A site that mixes arginine and lysine side chains with exposed nonpolar ones poses a double problem: a binder has to cover the greasy surface without stranding charges away from water. That was the situation on this phage head completion protein from Eubacteriales, paired here with a 63-residue helical minibinder.

Target sequence, possibly a single domain: MYIINPGEFKHRFELQELKIGIDVDNIPTKQLTTILMAKCRVRNNVASNKELDNGERTAITKIITARYPKHLVDFDVEDANRYKVLYNNKTYEVISMSNIREENKYLQINIGVTE

Starting binder: SKEEEEKFFEEEIKDLEKLAKKLSPKNRKIIEILIEIAKKYKSIEILDIGYYVLILLEKEEKQ

Structure prediction before any mutation:
Amino acid sequence: MYIINPGEFKHRFELQELKIGIDVDNIPTKQLTTILMAKCRVRNNVASNKELDNGERTAITKIITARYPKHLVDFDVEDANRYKVLYNNKTYEVISMSNIREENKYLQINIGVTE
Amino acid sequence: SKEEEEKFFEEEIKDLEKLAKKLSPKNRKIIEILIEIAKKYKSIEILDIGYYVLILLEKEEKQ
């Protein structure tokens, strides 16, 4: 049964992308650029540290659900390392993302902090 | 439901209007036109484009 409802999307977040740019000295640098401002549902993931079986300690602390950003032609849901999330004035790491049911309708973003 | 989707659409319009007030008058007009087009076609996708254009305009105004 499909239960995702845009009426639940009460919080605002920014999706940011790490891009390699060239500064004034022609030196490659990484820069964060906001690519999306949207509403979402936020659920707290209360510390079930189901970290990977192998030493990665990136804990998911929040689960964001939002509309899939169809207008972003270069968006790659499989490449979490390209992205960060700004929510409540705090920047979170994107641990993983999922195109829910592969429908291009809703996006789940698992975010957290690295210790 | 249709009612929740319409409410979501109207709320996104209001939020975009508020954000656009921070832009110069010329750039705010660009966003206002995009909002009118989104309303005319009842298109959340056009409104998504409006938010993206806002991001670009804010960046330009900061240099």

Every structure and binding outcome below was predicted from a model, not measured. Each mutant was compared with the template, meaning the best design up to that point. Residues belong to the binder unless marked as the target's.

## Mutant 1: F8W

The predicted change in binding for F8W was a large decrease. F8, on helix 1, had rested against target P6, F9 and K39, whereas the mutant could not be placed reliably. The larger indole may not have fitted that space.

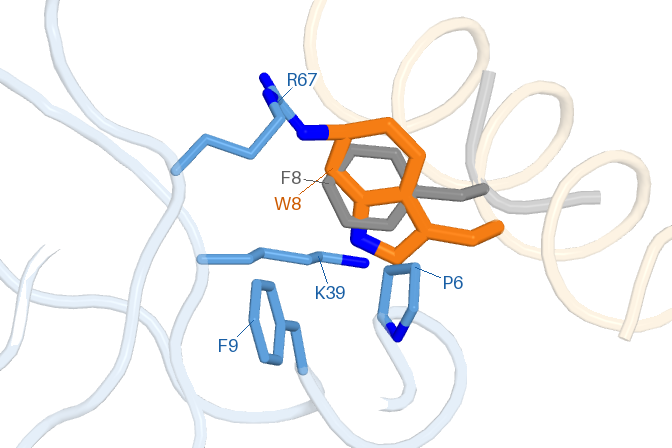
F8W beside target P6, F9, K39 and R67, with the old side chain gray, the new one orange and target residues blue. Dashes in these pictures mark polar contacts in a single prediction; the text counts only contacts that most of the models share.

## Mutant 2: E12S and D48N

As a result of E12S and D48N, much predicted affinity was lost. E12 on helix 1 had formed a salt bridge with target R12, and D48 on helix 3 another with target R67. No convincing complex emerged, plausibly because both charges were gone, though the two effects could not be separated.

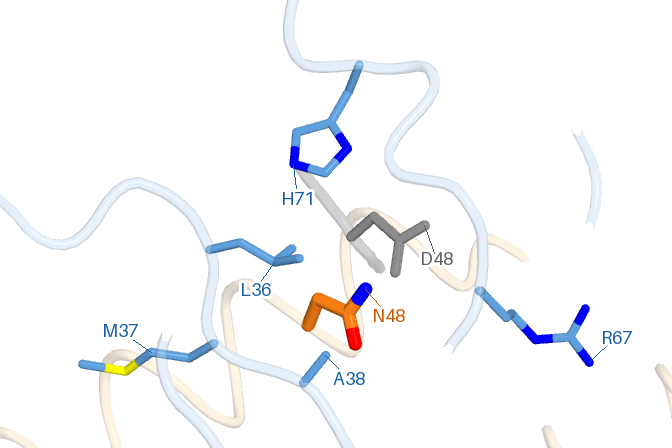
D48N with target M37, R67 and H71.

## Mutant 3: L19M

L19M was predicted to leave the binder far less able to bind. L19, on helix 1, had only grazed target M37, and the mutant's position was uncertain. So marginal a contact did not explain the drop.

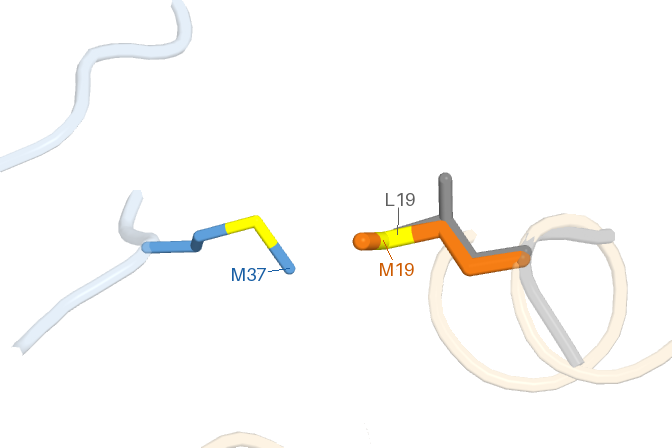
L19M laid onto the earlier design's pose, beside target M37.

## Mutant 4: E45D and E58R

For E45D with E58R, both on helix 3, computed binding increased. E45 had hardly reached target K70, but the shorter aspartate formed a salt bridge with it. R58 lay against target M37, where E58 had made no lasting contact. Either gain could have been responsible, and this mutant became the template.

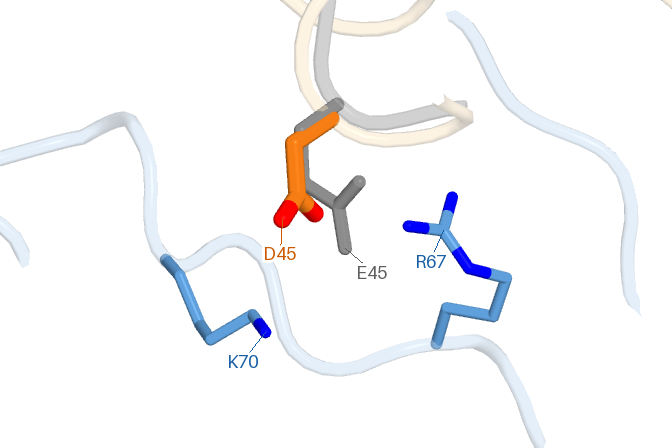
E45D with target R67 and K70.

## Mutant 5: D15E and I44L

With D15E and I44L, predicted affinity was gained. On helix 1, D15 had bridged to target R12 and K39, while E15 simply leaned on that arginine. On helix 3, L44 touched target R67 as isoleucine had, and R58 left target M37. These contacts did not account for the improvement. Both mutations were carried forward.

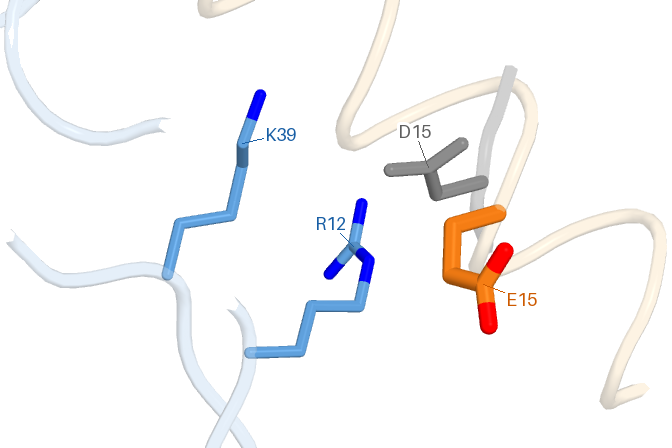
D15E with target R12 and K39.

## Mutant 6: E4D and D48E

The E4D/D48E mutant was expected to bind less well than the template. D4, early in helix 1, preserved the hydrogen bond to target N5 and the contact with target G7. E48 still paired with target R67 but no longer touched target H71, suggesting that the extra methylene spoiled the fit.

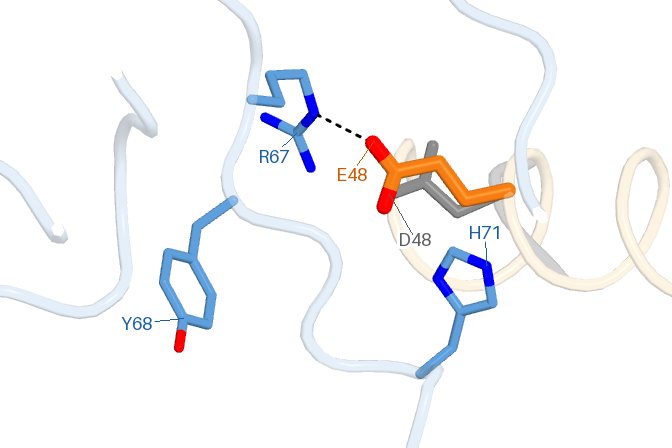
D48E with target R67, Y68 and H71.

## Mutant 7: E12M

The modelled effect of E12M was a steep fall in binding. Methionine stayed against target K39 but could not replace the salt bridge to target R12, and E11 lost its own bridge to target K39. E15 paired with target R12 and L19 met target M37, apparently without compensating.

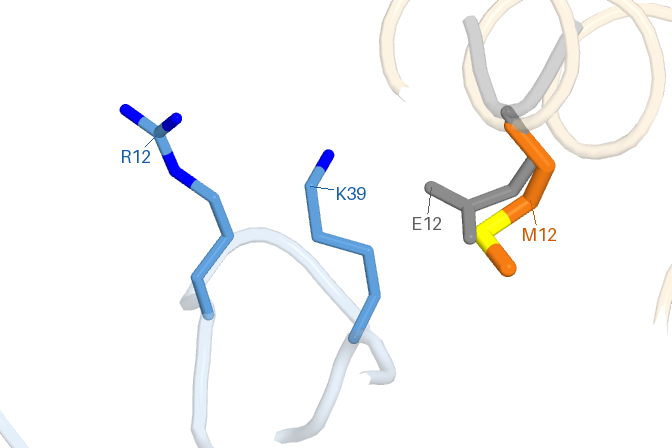
E12M with target R12 and K39.

## Mutant 8: E4D and Y52H

After E4D and Y52H, predicted affinity was about where it had been. D4 again kept the contacts with target N5 and G7. On helix 3, Y52 had covered target H71 and L72, and the smaller histidine reached only the former, while L19 picked up target M37. The template stayed as it was.

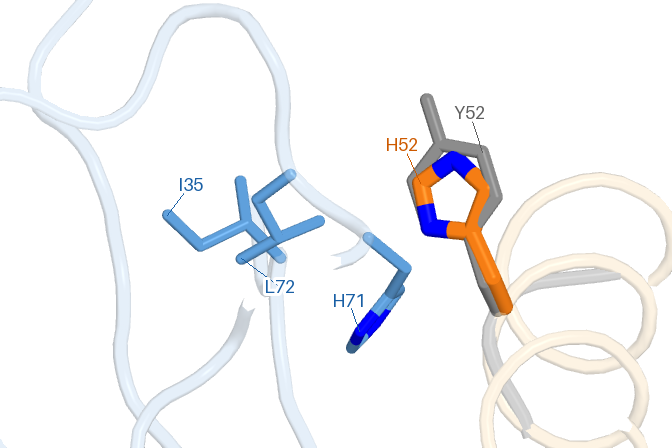
Y52H with target I35, H71 and L72.

## Mutant 9: F8M and Y52M

F8M with Y52M was predicted to make a far weaker binder. The original rings had sat against target P6, F9 and K39 and against target H71 and L72, respectively. With flexible methionines there was no dependable binding mode, perhaps because at least one patch needed a flat, rigid partner.

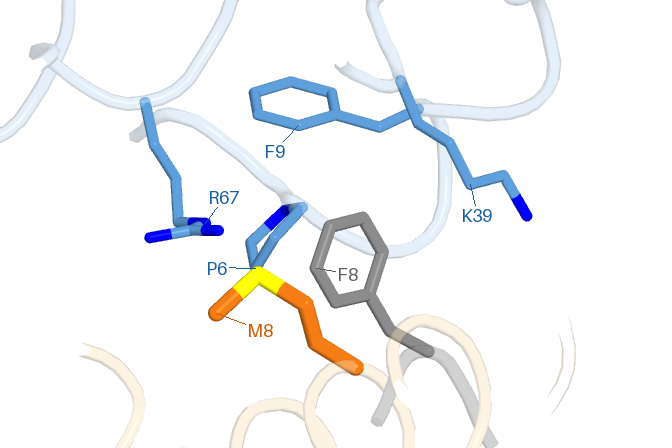
F8M with target P6, F9, K39 and R67.

## Mutant 10: E10N and K59E

The computed change for E10N with K59E was essentially none. Position 10, on helix 1, had no persistent target contact either way. On helix 3, E59 still touched target T33 but lacked the lysine's hydrogen bond to the backbone of target T34, and L19 gained target M37. That bond seemed dispensable, but neither mutation was kept.

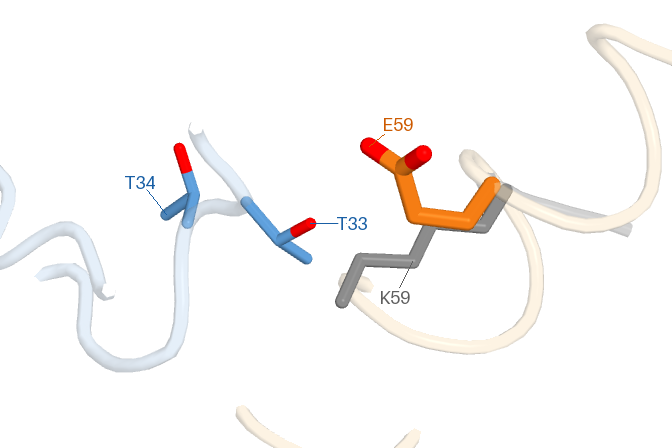
K59E with target T33 and T34.

## Mutant 11: L54F

As a result of L54F, predicted affinity rose. The leucine on helix 3 had only brushed target M37. Phenylalanine packed against it, and L19 did too. Methionine's polarizable sulfur interacts well with aromatic rings, so better coverage of this residue was a likely cause. F54 joined the template.

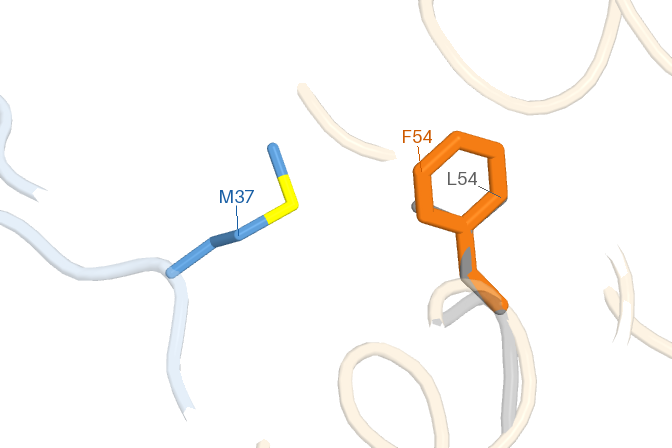
L54F with target M37.

## Mutant 12: E11D and Y52H

The E11D/Y52H mutant was expected to bind about as well as the template. D11, on helix 1, maintained the salt bridge to target K39, so a shorter acid seemed sufficient. H52 held target H71 and gave up target L72. Neither mutation was adopted.

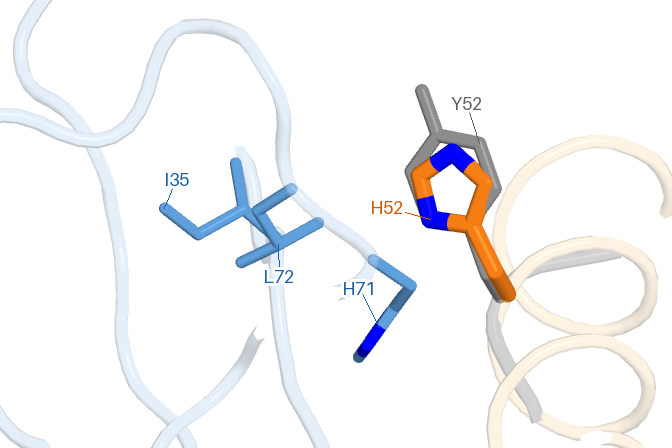
Y52H beside target H71 and L72.

## Mutant 13: E12M and Y52H

For E12M with Y52H, the prediction was a large decrease in binding. M12 lost the bridge to target R12, and H52 the contact with target L72. E11 switched from target K39 to target K10, F8 also left target K39, and K18 came near the like-charged target R12, although Y51 gained target M37. E12M was the likelier cause, given its effect alone.

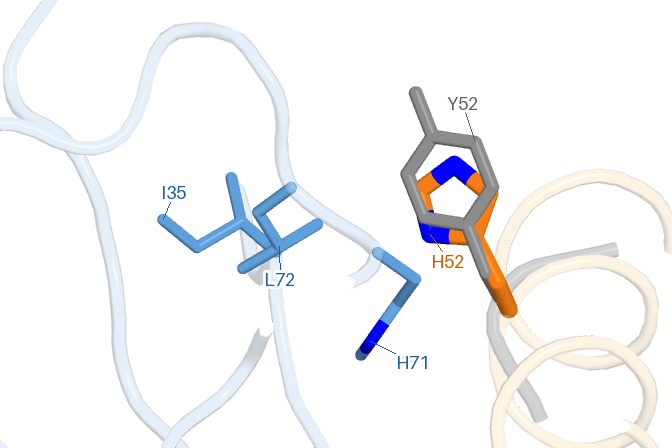
Y52H near target I35, H71 and L72.

## Mutant 14: Y52H and K62A

With Y52H and K62A, modelled affinity was neither clearly gained nor lost. H52 again touched target H71 without target L72, and position 62, late in helix 3, had no stable contact as lysine or alanine. The template was unchanged.

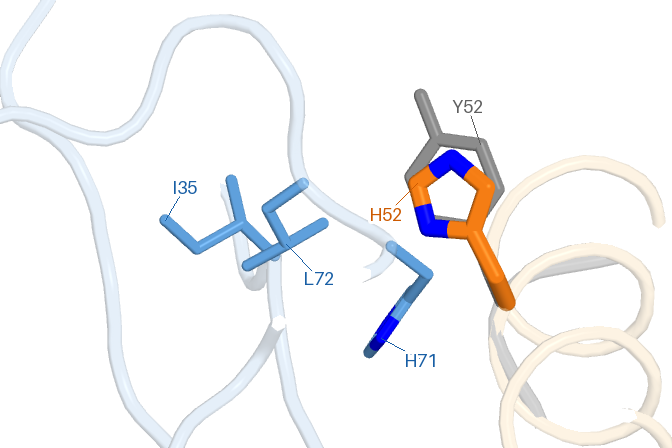
Y52H alongside target H71 and L72.

## Mutant 15: E11Y and D48Q

E11Y with D48Q was predicted to leave the binder much less able to bind. The pair removed the acids that had bridged to target K39 and R67, and no trustworthy complex was found. As in mutant 2, neutralizing two partners of this basic surface probably cost too much.

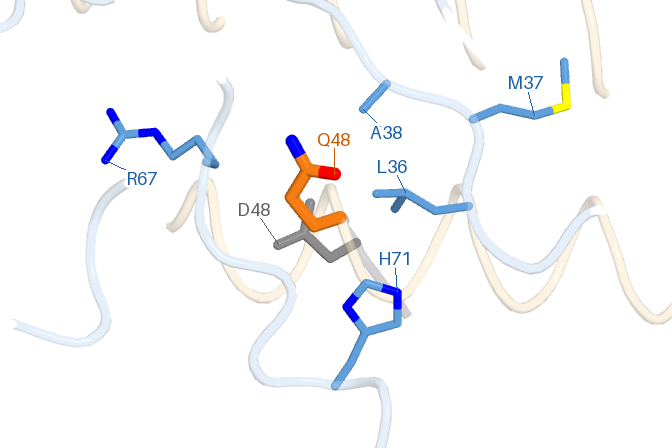
D48Q with target M37, R67 and H71.

## Mutant 16: F8M and I55L

The computed effect of F8M with I55L was a sharp decrease in binding. In this template F8 contacted target F9, K39 and R67, whereas M8 reached only target P6. On helix 3, L55 kept the isoleucine's contacts with target T34, L36 and M37 and added target I35. That pointed to the missing ring, though I55L was never tested alone.

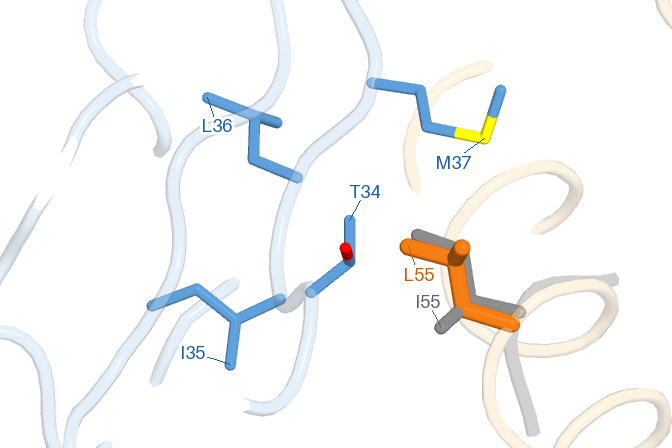
I55L with target T34, I35, L36 and M37.

## Mutant 17: E12M

When E12M was made on the template carrying F54, much predicted affinity was again lost. The bridge to target R12 disappeared, F8 lost target K39, and E11 traded that lysine for target K10. E12 thus appeared to help position its neighbours as well as supply a charge.

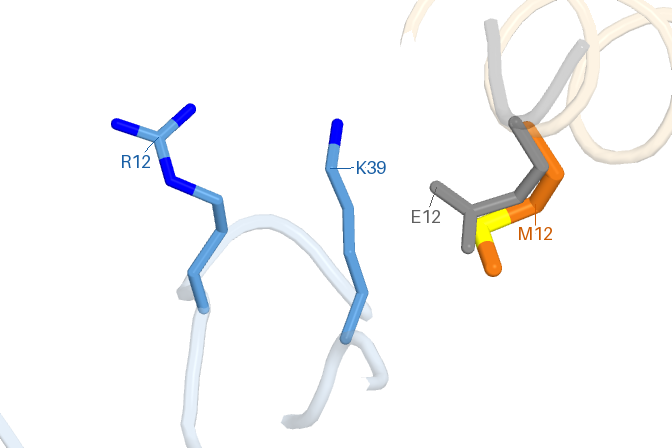
E12M beside target R12 and K39.

## Mutant 18: S1G and F8H

The S1G/F8H mutant was expected to bind far more weakly. S1, in the terminal loop, had scarcely touched target N5, and glycine made no regular contact. H8 retained target F9 and K39 but lost target R67. Histidine may have been too small and polar here, although a contribution from S1G could not be excluded.

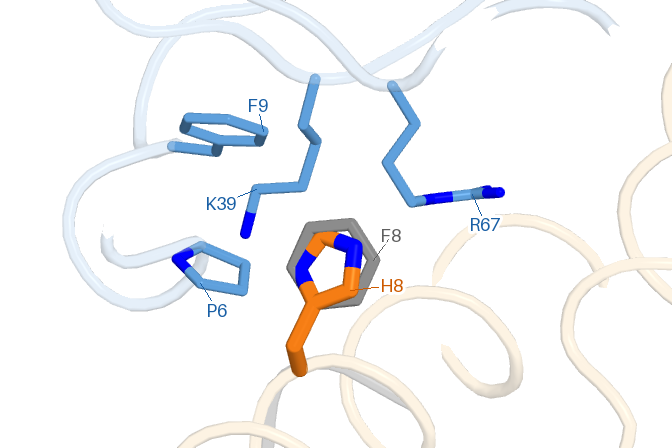
F8H with target P6, F9, K39 and R67.

## What the predictions favored

The best design was mutant 11, carrying D15E, I44L, E45D, L54F and E58R. Its interface was modelled with confidence, and its predicted binding was far better than the starting binder's.

Final sequence: SKEEEEKFFEEEIKELEKLAKKLSPKNRKIIEILIEIAKKYKSLDILDIGYYVFILLRKEEKQ

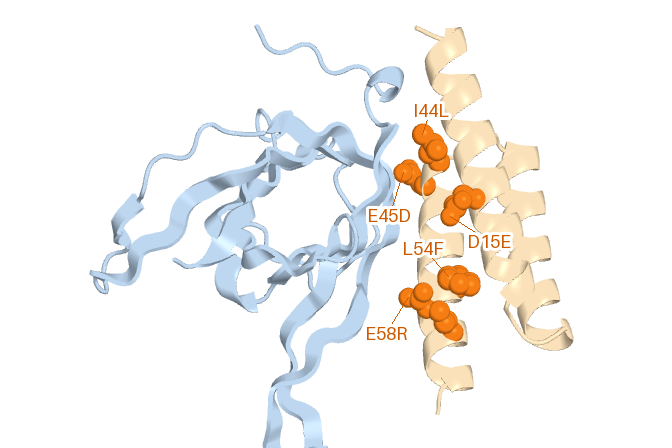
The final complex, with the target pale blue, the binder pale orange and side chains that differ from the start as orange spheres.

The predictions favored acids facing the target's basic residues: E12 and E15 at target R12, E11 at target K39, D48 at target R67 and D45 at target K70. The evidence was most direct for E12. Position 11 seemed to accept either acid, while position 48 appeared to prefer aspartate.

For packing, they favored phenylalanine at position 8 and a nonpolar cluster of L19, F54 and I55 around target M37, with L44 against target R67. Other positions were more forgiving, tolerating aspartate at 4, histidine at 52 and the changes tried at 10, 59 and 62. The changes to avoid, by these predictions, were removing the charge at 12, neutralizing the bridging acids in pairs, putting methionine at 19, and replacing F8 with something bulkier, more flexible or more polar.